A leucine on a helix of protein NATD1, from bdelloid rotifers, marks the spot where both chains of our starting antibody Fv meet their target. Hydrophobic side chains surround it, and the target's lysine-bearing tail lies at one side of the site.

Target: MEVIHDQLNQEFKIELDKSTSDKAYLSYEYQGDTIDFQHTFVPSKYRGQGIAEKLVQNALSYVDNESSIKRIIPSCSYVANFLLTKAPQYARYLKK

Starting Fv: VH: QITLKESGPTLVKPTQTLTLTCTVSGFSLTKYDVHWIRQPPGKALEWLGVILDTGVPLYNAAFMSRLTITKDNSKNQVVLTMNNMDPVDTATYYCARDSESSLYFDYWGQGTLVTVSS VL: DIQMTQSPSSLSASVGDRVTITCKASQDLGNGLAWYQQKPGKAPKLLIYDATSRHTGVPDRFSGSGYGTDFTFTISSLQPEDIATYFCQQYEYLLLTFGQGTKLEIK

The two are predicted to dock like this:
Amino acid sequence: MEVIHDQLNQEFKIELDKSTSDKAYLSYEYQGDTIDFQHTFVPSKYRGQGIAEKLVQNALSYVDNESSIKRIIPSCSYVANFLLTKAPQYARYLKK
Amino acid sequence: QITLKESGPTLVKPTQTLTLTCTVSGFSLTKYDVHWIRQPPGKALEWLGVILDTGVPLYNAAFMSRLTITKDNSKNQVVLTMNNMDPVDTATYYCARDSESSLYFDYWGQGTLVTVSS
Amino acid sequence: DIQMTQSPSSLSASVGDRVTITCKASQDLGNGLAWYQQKPGKAPKLLIYDATSRHTGVPDRFSGSGYGTDFTFTISSLQPEDIATYFCQQYEYLLLTFGQGTKLEIK
């Protein structure tokens, strides 16, 4: 399963089933040099397969490679917990 | 004059919920992050969590199942709620200010000792 | 999680002595380390941030040095009012962690 960064709709997504249009996604909004991660969704039948983790890992990799992004707001609780438990090295993105 | 002051009960029974209020003066909660830190008697300080200037909380994973931090910007208050208190939670509880999310603390409250016993 | 190991855990010194306390981190912190003074029954006070920078109003006798994993806090000439516990804190990584402290007493 491949993570697609849909910049027009401001989300990272995985298309899970073309026949049902099922997708998992992580949505965000920009506020100047800040990216605010808003909502993480995985359809219930696809949960427990590491899909949300893959979405967040790809999003953080994108932020780390994007010099115009200076800060993260983790409004989504999944992203907040991920930063504290699995990606604590990203503390610098909470600094103003 | 930047000040922070913790208030709330000093004695709770096991299983009860602790609610502490940090009242701040001399700065805006819309521009500064406020953290909660505790110190068990004779032990190192433990970071509990933070409420960011944006209103987003971050919690130490060891406490996140029973910890809630909220704030009221207009009342200059940050509130810690911790469920299911246990005698090992006996500690002095501090709130502290973090300037520009530097993650170190330039101003601390005086602390409040909370004892958990039957 | 970043482990912070302080040495020594306690020490006694005379007024006028040079006092040195060390803090070792389990991972490279760069300069992401602060030192605090905590007097009995009082809140901690920030002394040093970014490993070497003195906070406003902190006397010149207090200094910090180090980078990476090994950090040193020094009191150049101990004063009677310096009786306290001193501890380090790392902030390079989330899940902020503290040293266990060094209790300083005057002989």

Every structure here is computed, and every effect reflects a prediction model's assessment of the interface, not a measurement. Binder residues carry HC or LC for heavy or light chain, and numbering runs sequentially along each chain, not by an antibody scheme. Each mutant is compared with its parent, the best design so far.

## Mutant 1: HC Y59→D

HC Y59, in CDR-H2, only grazes target L84. With aspartate here, the binder is predicted to fall far short of the parent. No reliable pose emerges, and so slight a contact does not explain so large a loss.

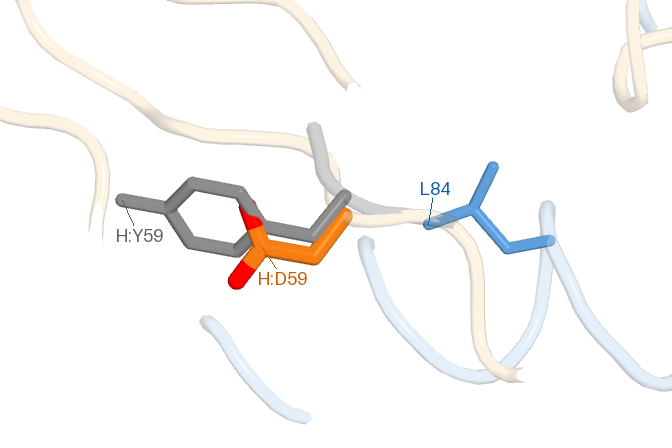
HC Y59→D beside target L84, with the old side chain gray, the new one orange and the target blue. Each close-up shows one of several predicted models, with close polar atoms joined by dashes; the description keeps to bonds found in a majority of the models.

## Mutant 2: HC L52→Q

HC L52, also in CDR-H2, makes no lasting contact with the target. The swap to glutamine greatly weakens predicted binding. The model cannot place the mutant with confidence; perhaps leucine supports the loop in a way a polar amide cannot.

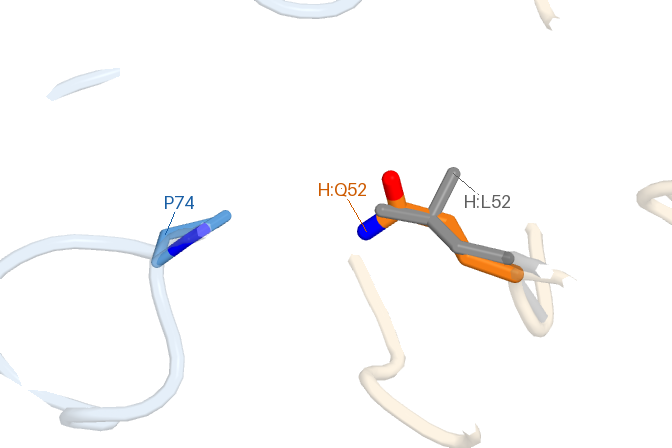
HC L52→Q with target P74.

## Mutant 3: LC Y91→S

LC Y91, in CDR-L3, brushes target K95. With serine in its place, computed affinity drops far below the parent's. The pose becomes uncertain. The aromatic ring may matter as a structural support more than as a contact.

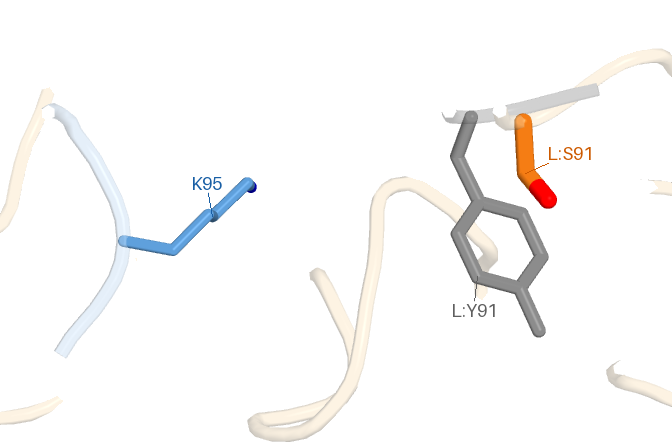
LC Y91→S with target K95.

## Mutant 4: HC E100→R

HC E100, in CDR-H3, is hydrogen-bonded to target K96, backbone to backbone. What arginine does to predicted binding is reduce it sharply. There is no trustworthy pose to inspect, but reversing a negative charge near target K95 and K96 plausibly causes repulsion.

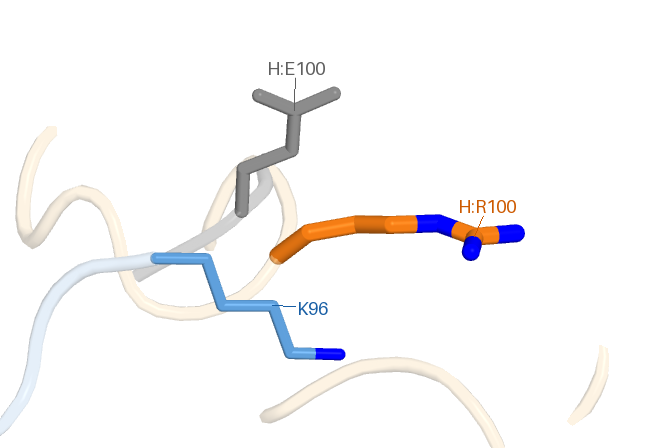
HC E100→R with target K96.

## Mutant 5: LC L94→V

LC L94, in CDR-L3, nestles among target L83, L84, P88, A91 and L94, and shares a backbone hydrogen bond with target P88. Valine brings a large loss in predicted affinity. No convincing complex forms, possibly because the shorter side chain cannot fill this hydrophobic patch. The starting design remains the parent.

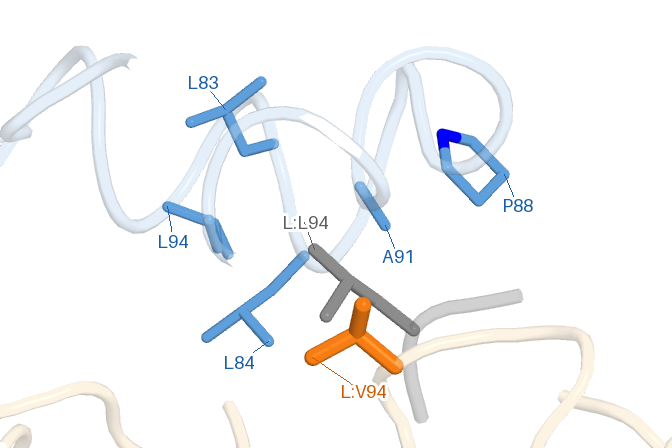
LC L94→V among target L83, L84, P88, A91 and L94.

## Mutant 6: HC S101→T + LC E92→D

HC S101, in CDR-H3, hydrogen-bonds to the backbone of target L94 and rests against target K95 and K96. LC E92, in CDR-L3, skims target A91. With both swaps included, the binder is expected to outbind the parent, and the pair is carried forward.

The new residues make only light contacts: HC T101 with target K95 and K96, and LC D92 with target P88, Q89 and A91. Elsewhere, HC E100 loses its backbone bond to target K96, while target K95 gains salt bridges to HC D33 and HC D98 and a hydrogen bond to the backbone of HC S99. This closer hold on the lysine probably explains the gain, though neither swap can be credited alone.

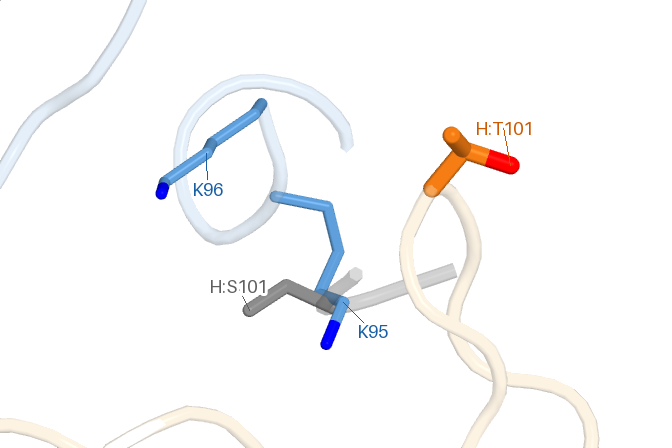
HC S101→T with target K95 and K96, the old binder overlaid on the new pose.

## Mutant 7: LC Y93→L

LC Y93, in CDR-L3, lies against target P88 and Q89. Leucine severely weakens modelled binding. It touches the same residues, so the explanation may lie in shape: a flat aromatic ring often suits proline better than a branched side chain does.

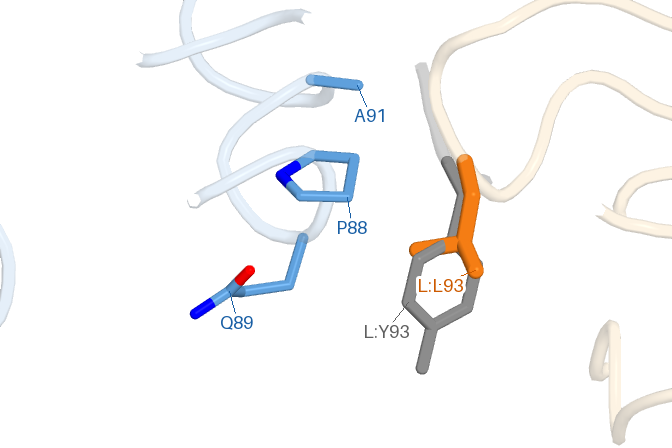
LC Y93→L with target P88, Q89 and A91.

## Mutant 8: HC L52→Q

In the current parent, HC L52 just reaches target P74. With glutamine, predicted affinity decreases. The new side chain brushes target R71, P74 and L94 without forming a steady hydrogen bond, so it may pay for its polarity and get little back.

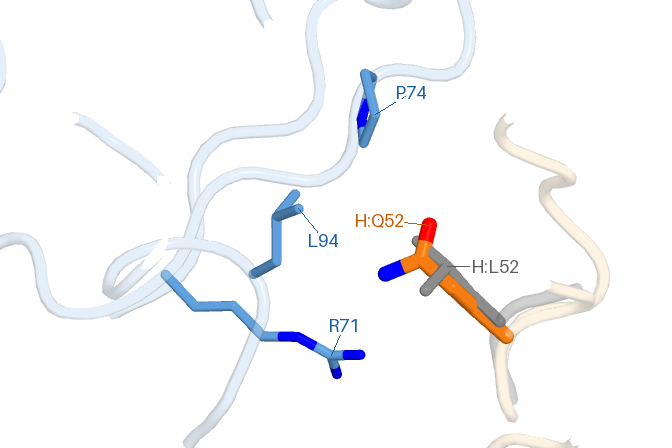
HC L52→Q with target R71, P74 and L94.

## Mutant 9: HC Y59→D

HC Y59 still only grazes target L84. What aspartate does to predicted binding in this background is improve it, and this mutant becomes the parent.

HC D59 touches target L84 just as lightly. Its neighbour HC L58 trades target A80 for P74, and HC M64 leaves target N81. A small shift in seating may be responsible, though the contacts do not settle it. Compare mutant 1: the same swap can have opposite effects in different parents.

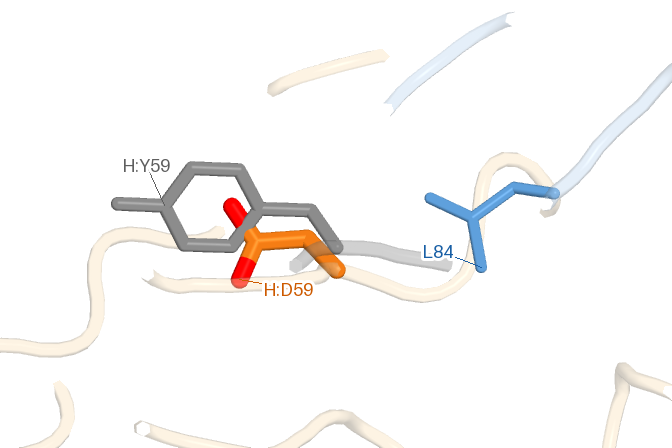
HC Y59→D with target L84.

## Mutant 10: HC S99→G + LC L94→V

HC S99, in CDR-H3, bonds to target K95 through its backbone, and LC L94 occupies its hydrophobic patch. Together the swaps give a large loss in predicted affinity.

Both positions keep their backbone hydrogen bonds, but LC V94 no longer reaches target L83. Packing is also lost between HC D98 and target K95, and between HC L103 and target A91. Mutant 5 makes valine a suspect, although glycine may also loosen CDR-H3.

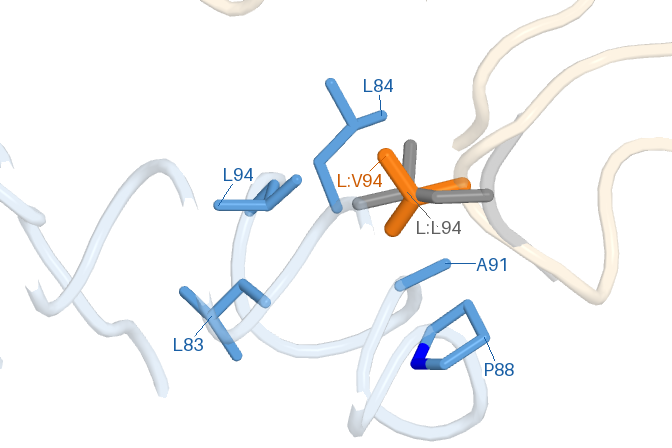
LC L94→V among target L83, L84, P88, A91 and L94.

## Mutant 11: LC L94→W

LC L94 contacts target L83, L84, P88, A91 and L94. As long as tryptophan replaces it, the binder is predicted to trail the parent by a wide margin.

The ring reaches target K95 but gives up L83 and P88, and a hydrogen bond to the backbone of target A91 replaces the one to P88. HC L58 exchanges target P74 and L94 for A80, and HC D98 stops packing against target K95. If valine is too small for this patch, tryptophan seems too large.

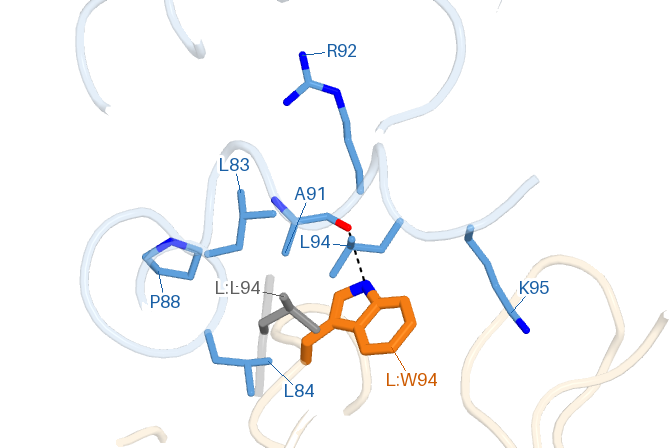
LC L94→W with target L83, L84, P88, A91, R92, L94 and K95.

## Mutant 12: HC L52→Q

HC L52 now lightly touches target R71 and P74. Glutamine greatly weakens computed binding. It adds only a faint contact with target L94, which explains little. A loss in three different parents suggests that the leucine helps shape CDR-H2.

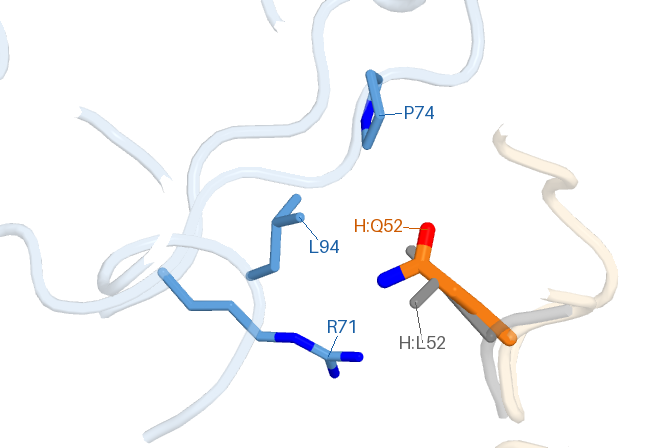
HC L52→Q near target R71, P74 and L94.

## Mutant 13: HC T101→D

HC T101 makes glancing contact with target K95. With aspartate, predicted affinity falls far below the parent's. HC D101 skims target K95 and K96 but forms no salt bridge. An unpaired charge may be costly in a loop that already holds HC D98 and HC E100.

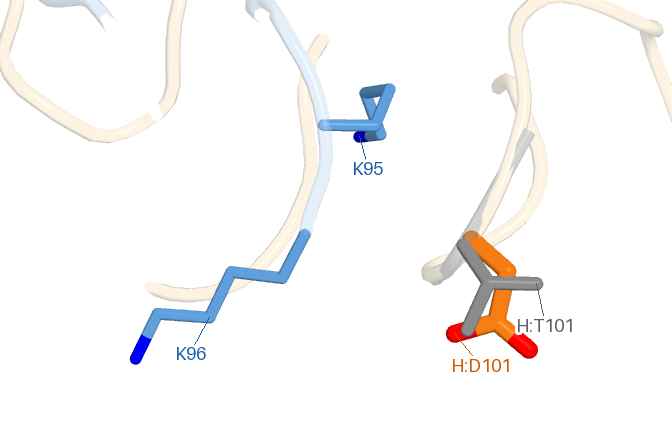
HC T101→D with target K95 and K96.

## Mutant 14: LC G30→R

LC G30, in CDR-L1, has no consistent contact with the target. The effect of arginine on predicted binding is to improve it, and the swap is kept.

LC R30 packs against target R92, bringing two positive charges close. Arginines can stack their flat guanidinium groups, and nearby LC D92 may offset the repulsion, so the added packing plausibly outweighs the cost.

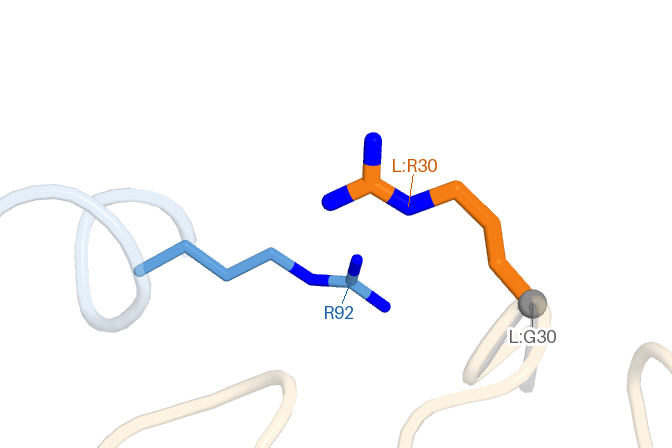
LC G30→R with target R92.

## Mutant 15: LC Y91→R

In this parent, LC Y91 brushes target A91 and R92. Arginine yields a steep loss in predicted affinity.

The new charge sits close to target K95, which loses its salt bridges to HC D33 and HC D98. HC D53 gains a bridge to target K96 and HC L58 regains target A80, evidently too little to compensate. Unlike LC R30, this arginine appears to disrupt an established charge network.

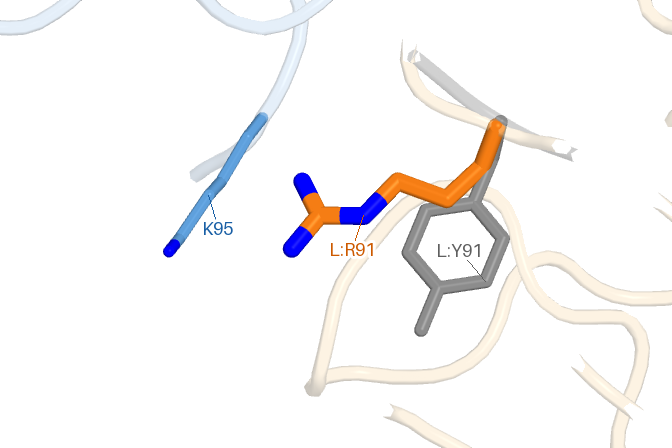
LC Y91→R with target K95.

## Mutant 16: LC L95→P

LC L95, in CDR-L3, makes marginal contact with target L84. With proline included, the binder is expected to track the parent closely, and the parent stays. The marginal contact disappears, while HC L58 picks up target A80 and LC D92 packs against target R92. The leucine side chain seems to contribute little.

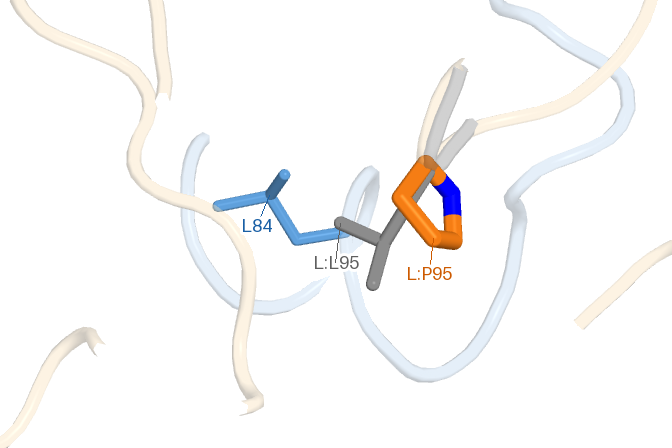
LC L95→P with target L84.

## The resulting design

The best design is mutant 14, which carries HC Y59→D + HC S101→T + LC G30→R + LC E92→D. It is predicted to bind far better than the starting Fv, and its interface is modelled with confidence.

Final Fv: VH: QITLKESGPTLVKPTQTLTLTCTVSGFSLTKYDVHWIRQPPGKALEWLGVILDTGVPLDNAAFMSRLTITKDNSKNQVVLTMNNMDPVDTATYYCARDSETSLYFDYWGQGTLVTVSS VL: DIQMTQSPSSLSASVGDRVTITCKASQDLRNGLAWYQQKPGKAPKLLIYDATSRHTGVPDRFSGSGYGTDFTFTISSLQPEDIATYFCQQYDYLLLTFGQGTKLEIK

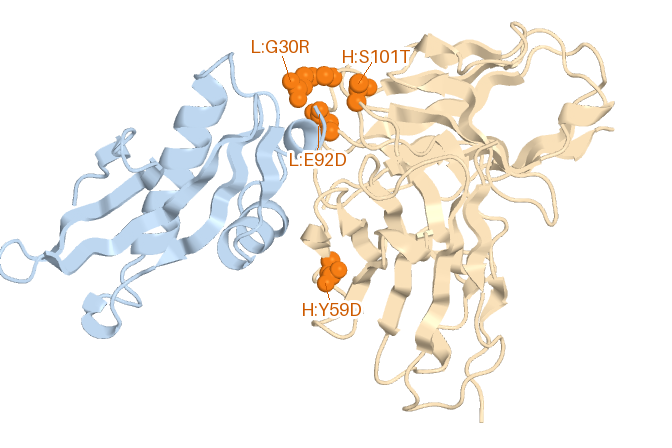
The final complex, with the target pale blue, the binder pale orange and the side chains that differ from the start as orange spheres.

## What this target wants

On the hydrophobic surface, the predictions favor leucine at LC 94 and an aromatic ring at LC 93, against target P88 and Q89. HC W47 and HC L58 also cover target L84, while HC T54 and HC V56 lie along target I73 to S75.

For the basic residues, they favor well-placed aspartates: HC D33 and HC D98 for target K95, HC D53 for target R71, and LC D92 for target R92. The HC S99 backbone and HC L103 help hold target K95. Target R92 also packs against LC R30 and hydrogen-bonds to LC N31 and the LC L29 backbone.

Among the lightly touching positions, the predictions favor keeping HC L52 and LC Y91. HC T101 and LC D92 are favored as a pair, and HC D59 helps only with that pair present. The predictions argue against shrinking or enlarging LC L94, placing arginine near the lysine tail at HC 100 or LC 91, and adding an acid at HC 101 merely because lysines are close.